Side-chain substitutions in a minibinder for an antibiotic biosynthesis monooxygenase

The starting design is a 90-residue minibinder that lays its second and third helices, and the loop between them, against an antibiotic biosynthesis monooxygenase from Actinomycetota. All structures and binding outcomes here are computed, not measured.

Target sequence: MIIVAGHLTVAAHDRANYLDSCRDVVSRARSASGCIEYALGADLLEPDRINVLEMWTTRSALDDFRGDGPVDDLTARILAIDVREFECERS

Starting design: STPRERRERREAREMLAKLKQMLKDAEKVLKKAKEKGAKELVSKAKDVIAIINQMQENIRENGKVPSLVAQFARNLKKYLERLERAVAAA

Computed backbone of the complex, before any changes:
């Protein structure tokens, strides 16, 4: 099992629009084979912060999905990315 | 060290080298944007430089390249190429 966790930083005034633009990628991820969880959330306290949580059954399921990353204009709106990947054995 | 750990370290070194080259390219865009007085392009080039530095720090701290960071680096390279064209046309 692969867990991706952390956060993205965007301009505070752009966060709502950025998240709205992400609706298609979240929908595609949640329909993808091997996706257990795919969530982007506005942080409760920090207006420029988007929390990230992904859970995938296998590395190959994650890699197959990851080929369709954010479009170029979404990338230009990211000010920082601070995420980690964890490989966990499911017992 | 395991074969997996060796591969991850190699991949991290390769990505850090790619990011170093992208950083050099972004600094050239910034310099040219300043010379042309293109304030919006100056701001965008500075943002690209900042996120490249942050990505390098993330990789060094983790000792490996998260797939999301690799994806954003590919997309950021495409964005930087658009900035290069924009500053050339300014």
């Amino acid at each position: 099992m692969i867990i991706v966790a952390g956060h993205l930083t965007v301009a505070a005034h752009d966060r709502a629009n950025y998240l709205d633009s992400c609706r298609d990628v979240v929908s595609r991820a949640r329909s993808a084979s091997g996706c257990i969880e795919y969530a982007l959330g506005a942080d409760l306290l920090e207006p420029d912060r988007i929390n990230v949580l992904e859970m995938w059954t296998t590395r190959s399921a994650l890699d197959d999905f990851r080929g369709d990353g954010p479009v170029d204009d979404l990338t230009a709106r990211i000010l920082a990315i601070d995420v980690r990947e964890f490989e966990c054995e499911r017992s | 060290s395991t074969p997996r750990e060796r591969r991850e370290r190699r991949e991290a070194r390769e990505m850090l080298a790619k990011l170093k080259q992208m950083l050099k390219d972004a600094e050239k865009v910034l310099k040219k944007a300043k010379e042309k007085g293109a304030k919006e392009l100056v701001s965008k080039a500075k943002d690209v430089i900042a996120i490249i530095n942050q990505m390098q720090e993330n990789i060094r701290e983790n000792g490996k390249v998260p797939s999301l960071v690799a994806q954003f680096a590919r997309n950021l390279k495409k964005y930087l190429e658009r900035l290069e064209r924009a500053v050339a046309a300014a």

Helix 2 follows a target strand, with I51, Q54, M55 and N58 spread along target residues I78 to V83. P66 in the loop and S67 at the start of helix 3 meet target E85, while L68 and F72 cover a hydrophobic patch around target I81. At the edges, R4 and R82 form salt bridges with target E87 and D72, respectively.

Residues belong to the binder unless marked as the target's. Each round is compared with the reference, the best design up to that point.

1. Q71 lies against target R66 and hydrogen-bonds to its backbone, while F72 touches target L8, I78 and I81. Is Q71E/F72W expected to enhance or reduce affinity? It is expected to reduce it, and the starting design remains the reference. The variant cannot be placed reliably on the target. Tryptophan may be too large for the hydrophobic patch, but its effect cannot be separated from the glutamate's.

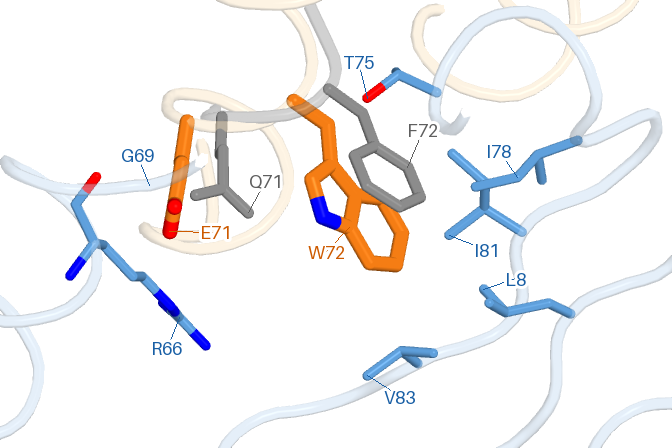
Q71E/F72W near target L8, R66, I78 and I81, with old side chains gray, new ones orange and target residues blue. Here and below, any dashes link polar atoms that lie close in one sampled model; the description keeps to bonds found in a majority of the models.

2. S67 hydrogen-bonds to target R66 and E85, and L68 rests on target R66, I81 and V83. Does S67D/L68F disrupt association with the target? Yes, predicted association weakens, and the pair is dropped. No dependable binding arrangement emerges. Aspartate could repel target E85, and phenylalanine could crowd the space that leucine fills.

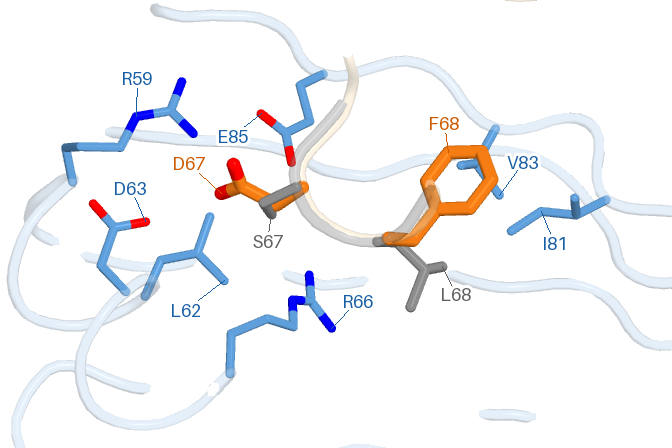
S67D/L68F laid onto the earlier design's pose, beside target R66, I81, V83 and E85.

3. P66 sits against target E85, and Q71 bonds to the backbone of target R66. Does P66S/Q71M favour or disfavour binding? It disfavours binding in the prediction, so the reference stands. The binder's placement becomes uncertain. Serine may loosen a loop that proline stiffens, and methionine cannot donate glutamine's hydrogen bond; either could matter.

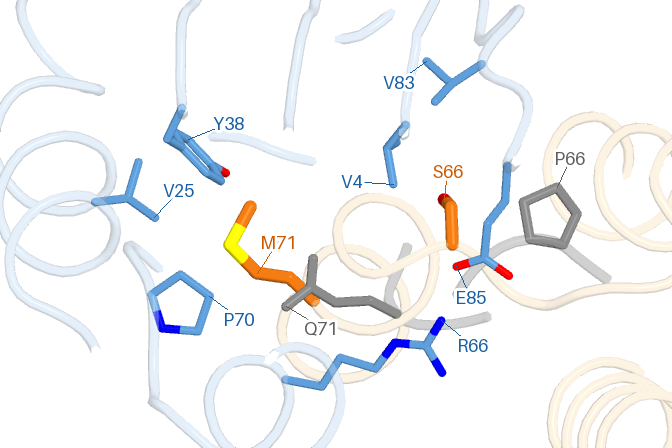
P66S/Q71M with target R66, P70, V83 and E85.

4. I51 touches target I78, L79 and A80, whereas E61 has no lasting contact. True or false: I51F/E61K changes binding very little? False; predicted binding improves greatly, and this becomes the reference. F51 spreads across target T75, I78, A80 and I81. K61 forms a salt bridge with target D82, although it also approaches the positive target R84. P66 gains contact with target V83, while Q54 and N58 lose hydrogen bonds to target I81 and D82, respectively. Broader hydrophobic cover and the new charge pairing may both contribute.

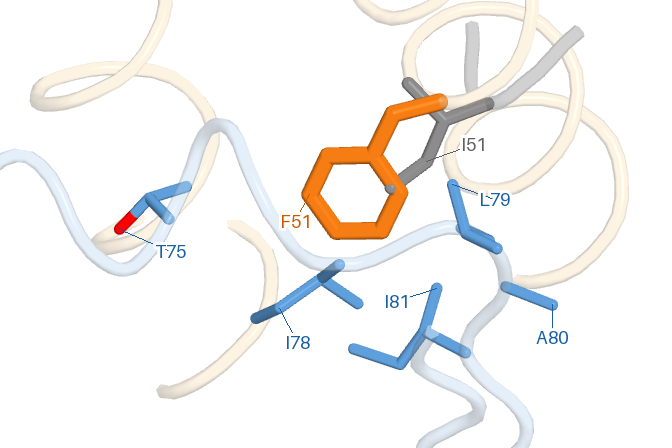
I51F among target T75, I78, L79, A80 and I81.

5. L68, early in helix 3, now lies against target R66 and V83. Briefly, what does L68P do to binding? It is predicted to impair it severely and is discarded. The model finds no convincing position for the binder. Proline lacks both leucine's reach and a backbone NH, so it probably sacrifices packing and may distort the start of the helix.

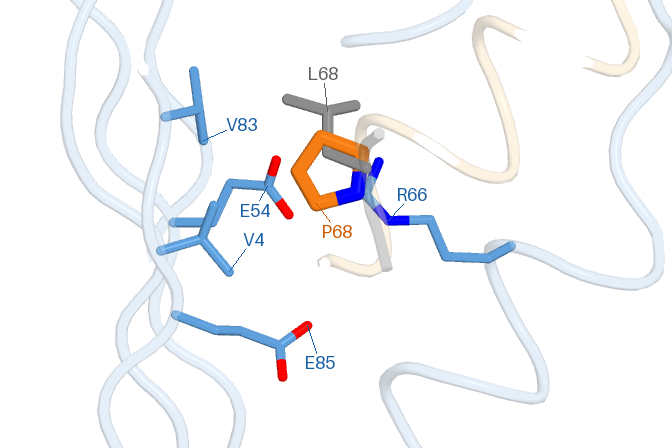
L68P with target R66, V83 and E85.

6. K64, in the loop, hydrogen-bonds to the backbone of target E85. Is K64Y expected to raise or lower affinity? It is expected to raise it, and it joins the reference. Y64 keeps the bond and also packs against target E85. N58 regains its bond to target D82, while L68 loses touch with target V83. The ring's broad surface, or the small adjustments around it, may explain the gain.

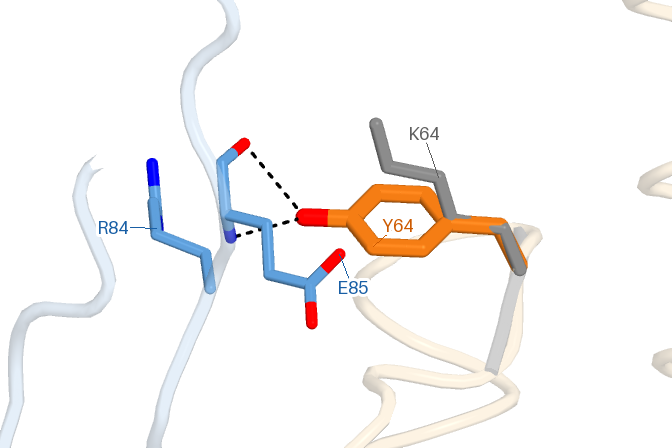
K64Y beside target R84 and E85.

7. P66 contacts target V83 and E85, and F72 nestles among target L8, T75, I78 and I81. Does P66T/F72Y disrupt association? Yes, modelled association is much weaker, and neither substitution is kept. T66 touches target V83, R84 and E85, but Y72 retains only target L8. The hydrogen bonds from N58 to target D82 and from Q71 to target R66 disappear. A more flexible loop or the added ring hydroxyl might shift helix 3, though this pair cannot show which.

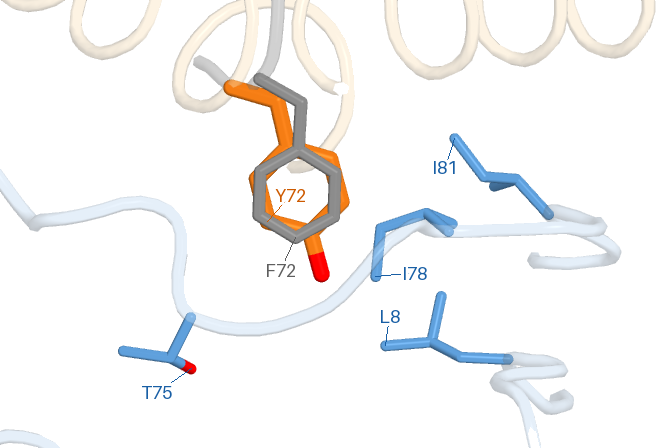
F72Y with target L8, T75, I78 and I81.

8. N75 touches target T75 and hydrogen-bonds to it. Does N75H favour or disfavour binding? It is predicted to disfavour binding and is set aside. Histidine bonds instead to the backbone of target G69 and touches target V71 and T75, while Y64 loses its packing against target E85. The rigid, polar ring may fit awkwardly here, but the contacts give no clear explanation.

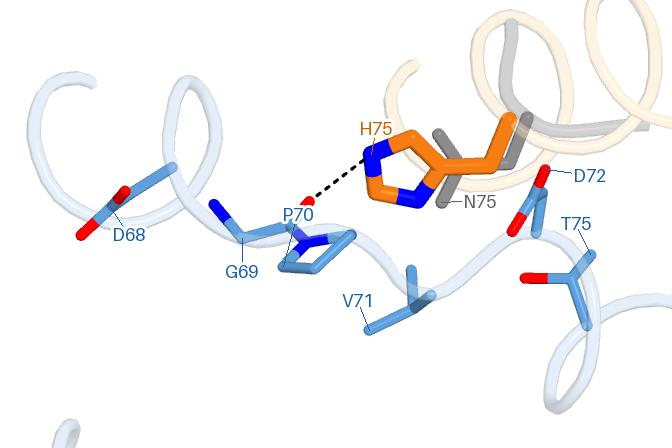
N75H near target G69, V71 and T75.

9. M55, in helix 2, only grazes target I81. True or false: M55V makes little difference to binding? False; computed binding deteriorates sharply, so methionine stays. Valine grazes the same residue, but F51, N58 and P66 lose contacts with target A80, D82 and V83, respectively. S67 and L68 pick up target L62 and V83. Methionine may support the surrounding interface in a way that short, branched valine, a poorer helix former, cannot.

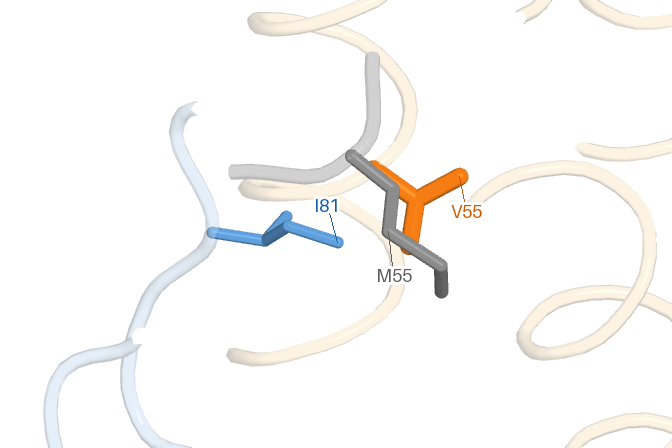
M55V beside target I81.

10. N58 hydrogen-bonds to target D82 and the backbone of target V83, while L68 leans on target R66 and I81. In short, how does N58Y/L68D affect binding? It greatly impairs predicted binding, and the reference holds. No trustworthy complex results. Putting a charge against the hydrophobic patch is probably costly, and tyrosine may be too long to reproduce asparagine's bonds.

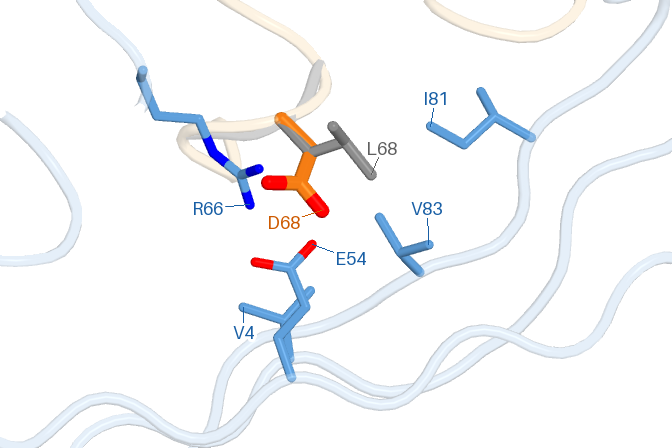
L68D laid onto the earlier design's pose, near target R66, I81 and V83.

11. Q54 touches target A80, and N62 bonds to the backbone of target V83. Should Q54S/N62Y be expected to enhance or reduce affinity? It is expected to enhance it, and both substitutions are carried forward. S54 keeps its contact and adds a hydrogen bond to the backbone of target I81. Y62 bonds to target D82 and lies across target D82 and R84. N58 trades its bond to target D82 for packing, and Y64 stops packing against target E85. Serine's short reach and tyrosine's flat face may each suit this strand.

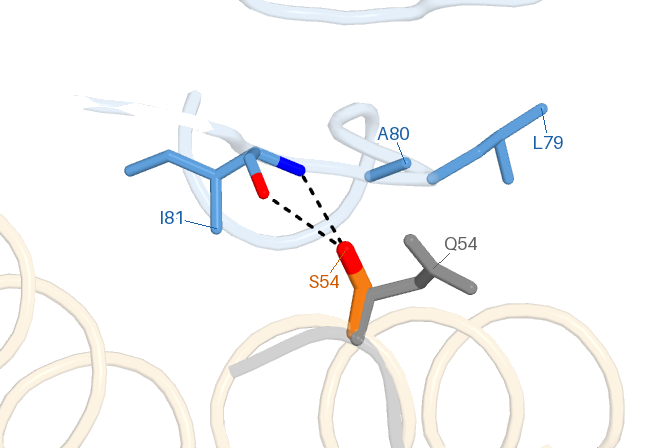
Q54S alongside target L79, A80 and I81.

12. A50 brushes target L79, and R74 bonds to the backbone of target R66. Does A50L/R74T disrupt association? No, predicted association is essentially unaffected, and the reference is retained. Leucine makes only the same glancing contact, and threonine has no persistent partner. The arginine's bond appears dispensable, unless the substitutions offset each other.

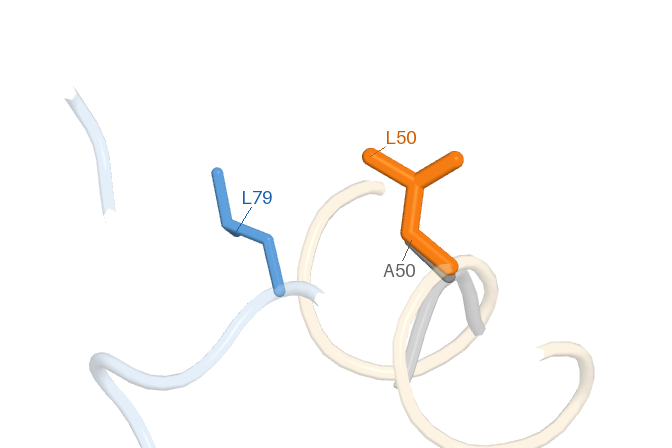
A50L beside target L79.

13. Y62 covers target D82 and R84 and bonds to the former; Q71 touches target R66 and bonds to its backbone. Does Y62F/Q71K favour or disfavour binding? It does neither appreciably in the model and is not adopted. F62 keeps only the contact with target R84, while K71 reproduces glutamine's interactions. This suggests that the hydroxyl at 62 is optional and that another long hydrogen-bond donor can serve at 71.

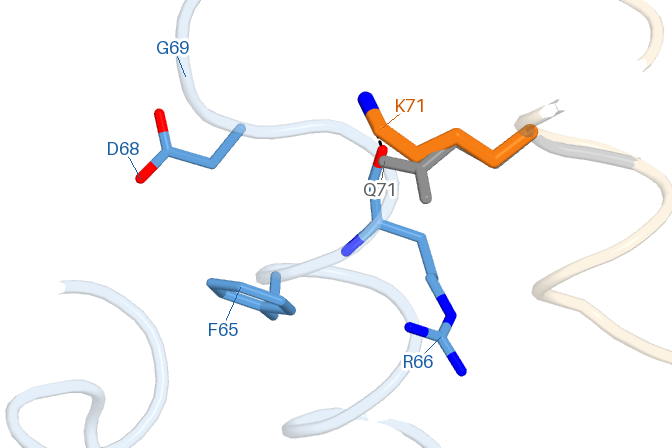
Q71K with target F65, R66, D68 and G69.

14. N58 touches target D82 and bonds to the backbone of target V83; P66 rests on target V83 and E85. True or false: N58Q/P66E leaves binding much as it is? False; predicted binding deteriorates, and the pair is dropped. Q58 keeps only the backbone bond. E66 bonds to the backbone of target E85 but brings a like charge close to it. Y64 loses its own bond there, and R4 its salt bridge with target E87. Repulsion and a rearranged loop are plausible causes, though glutamine may contribute.

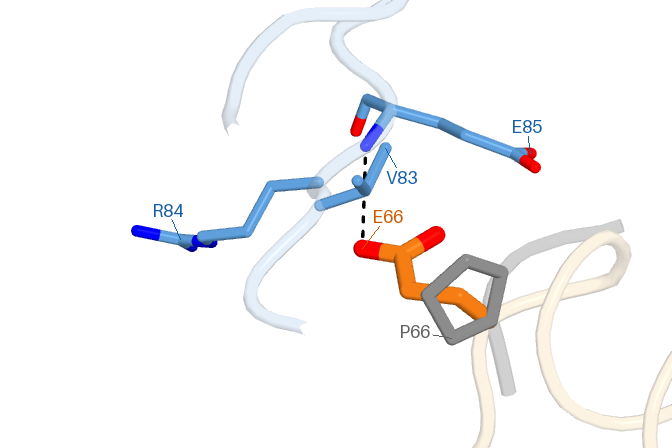
P66E next to target V83, R84 and E85.

15. A50 scarcely reaches target L79, while F72 sits on target T75, I78 and I81. Briefly, what does A50Y/F72Y do to binding? It has little predicted effect, so the reference is unchanged. Y50 packs against target L79 and Y72 keeps phenylalanine's contacts, although L76 loses target T75. Tyrosine can apparently fit at 72. That casts suspicion on P66T in round 7, but the reference differs and Y50 could be masking a cost.

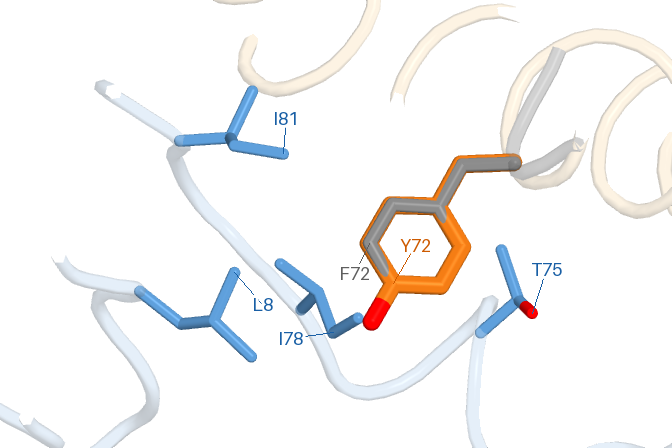
F72Y among target L8, T75, I78 and I81.

16. N58 touches target D82 and bonds to the backbone of target V83, as Q71 does to that of target R66. Is N58W/Q71Y expected to strengthen or weaken binding? It is expected to weaken it and is not kept. W58 bonds to target D82 and V83 and packs along the strand, but K61 and Y62 lose their hold on target D82. Y71 touches target R66 without a hydrogen bond. Tryptophan may displace useful neighbours, and the missing bond at 71 may add to the cost.

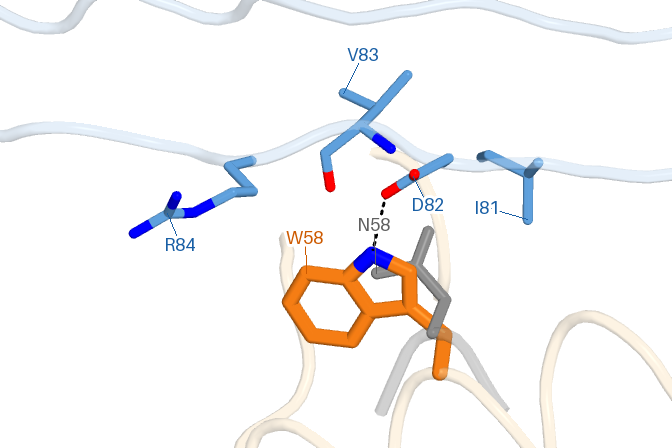
N58W alongside target I81, D82, V83 and R84.

17. Y64 bonds to the backbone of target E85, and the S67 side chain bonds to target R66 and E85. Does Y64N/S67Y disrupt association? Yes, computed association is weaker, and the reference stays. N64 hardly meets target E85. Y67 reaches target L62 but keeps only the bond from its own backbone to target E85. L68 loses its packing against target R66, and Q71 its bond there. A bulky residue at 67 may break up this polar network, although losing Y64 could also matter.

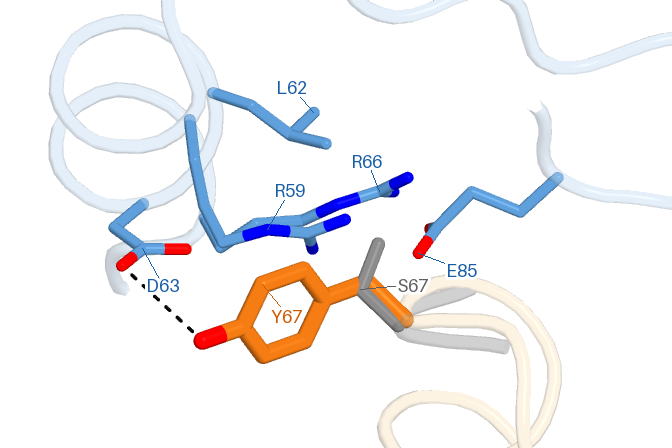
S67Y near target L62, R66 and E85.

18. N75 still rests against target T75 and hydrogen-bonds to it. Does N75L favour or disfavour binding? It is predicted to do neither, and asparagine is retained. Leucine gives up the bond and packs against target G69, P70 and T75. Nonpolar contact seems an adequate replacement, so histidine's result in round 8 probably reflects its shape or polarity more than the lost bond.

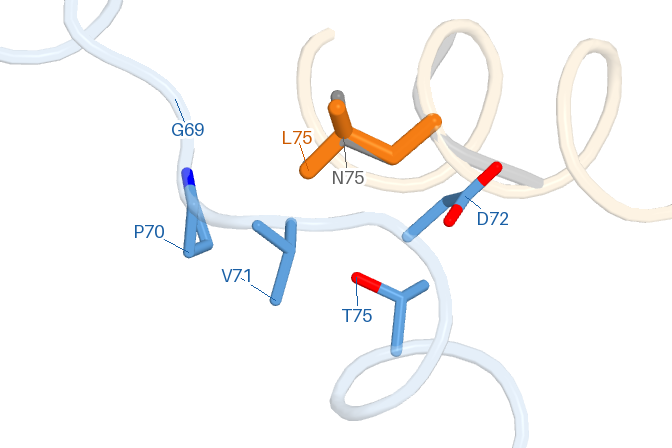
N75L near target G69, P70 and T75.

The best design overall is the one from round 11. It carries I51F/Q54S/E61K/N62Y/K64Y, has a confidently modelled interface and is predicted to bind far better than the start.

Final design: STPRERRERREAREMLAKLKQMLKDAEKVLKKAKEKGAKELVSKAKDVIAFINSMQENIRKYGYVPSLVAQFARNLKKYLERLERAVAAA

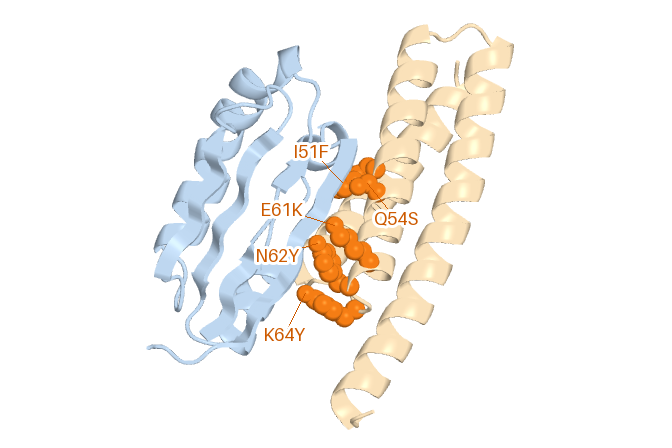
The whole final complex, with the target pale blue, the binder pale orange and side chains that differ from the start as orange spheres.

The predictions favour a binder that covers the hydrophobic surface around target I78 and I81 while hydrogen-bonding to the strand backbone at target I81, V83 and E85. Aromatic rings at 51 and 72 and leucine at 68 provide the cover, with methionine at 55 apparently supporting the fit. Small polar side chains at 54 and 58 reach the strand backbone, and serine at 67 links target R66 and E85. The favoured design also offers a positive charge at 61 to target D82, a ring at 62 to target R84, and a long hydrogen-bond donor at 71 to the backbone of target R66. Its loop has tyrosine at 64 and proline at 66. Of the retained substitutions, only K64Y is tested alone; the others share credit with their partners.

Positions 50 and 74 appear tolerant, and 75 accepts asparagine or leucine. The predictions argue most directly against proline at 68, valine at 55 and histidine at 75. Less certainly, because the evidence comes from pairs, they discourage replacing P66, placing acidic residues at 66 to 68, and crowding 58 or 67 with large rings.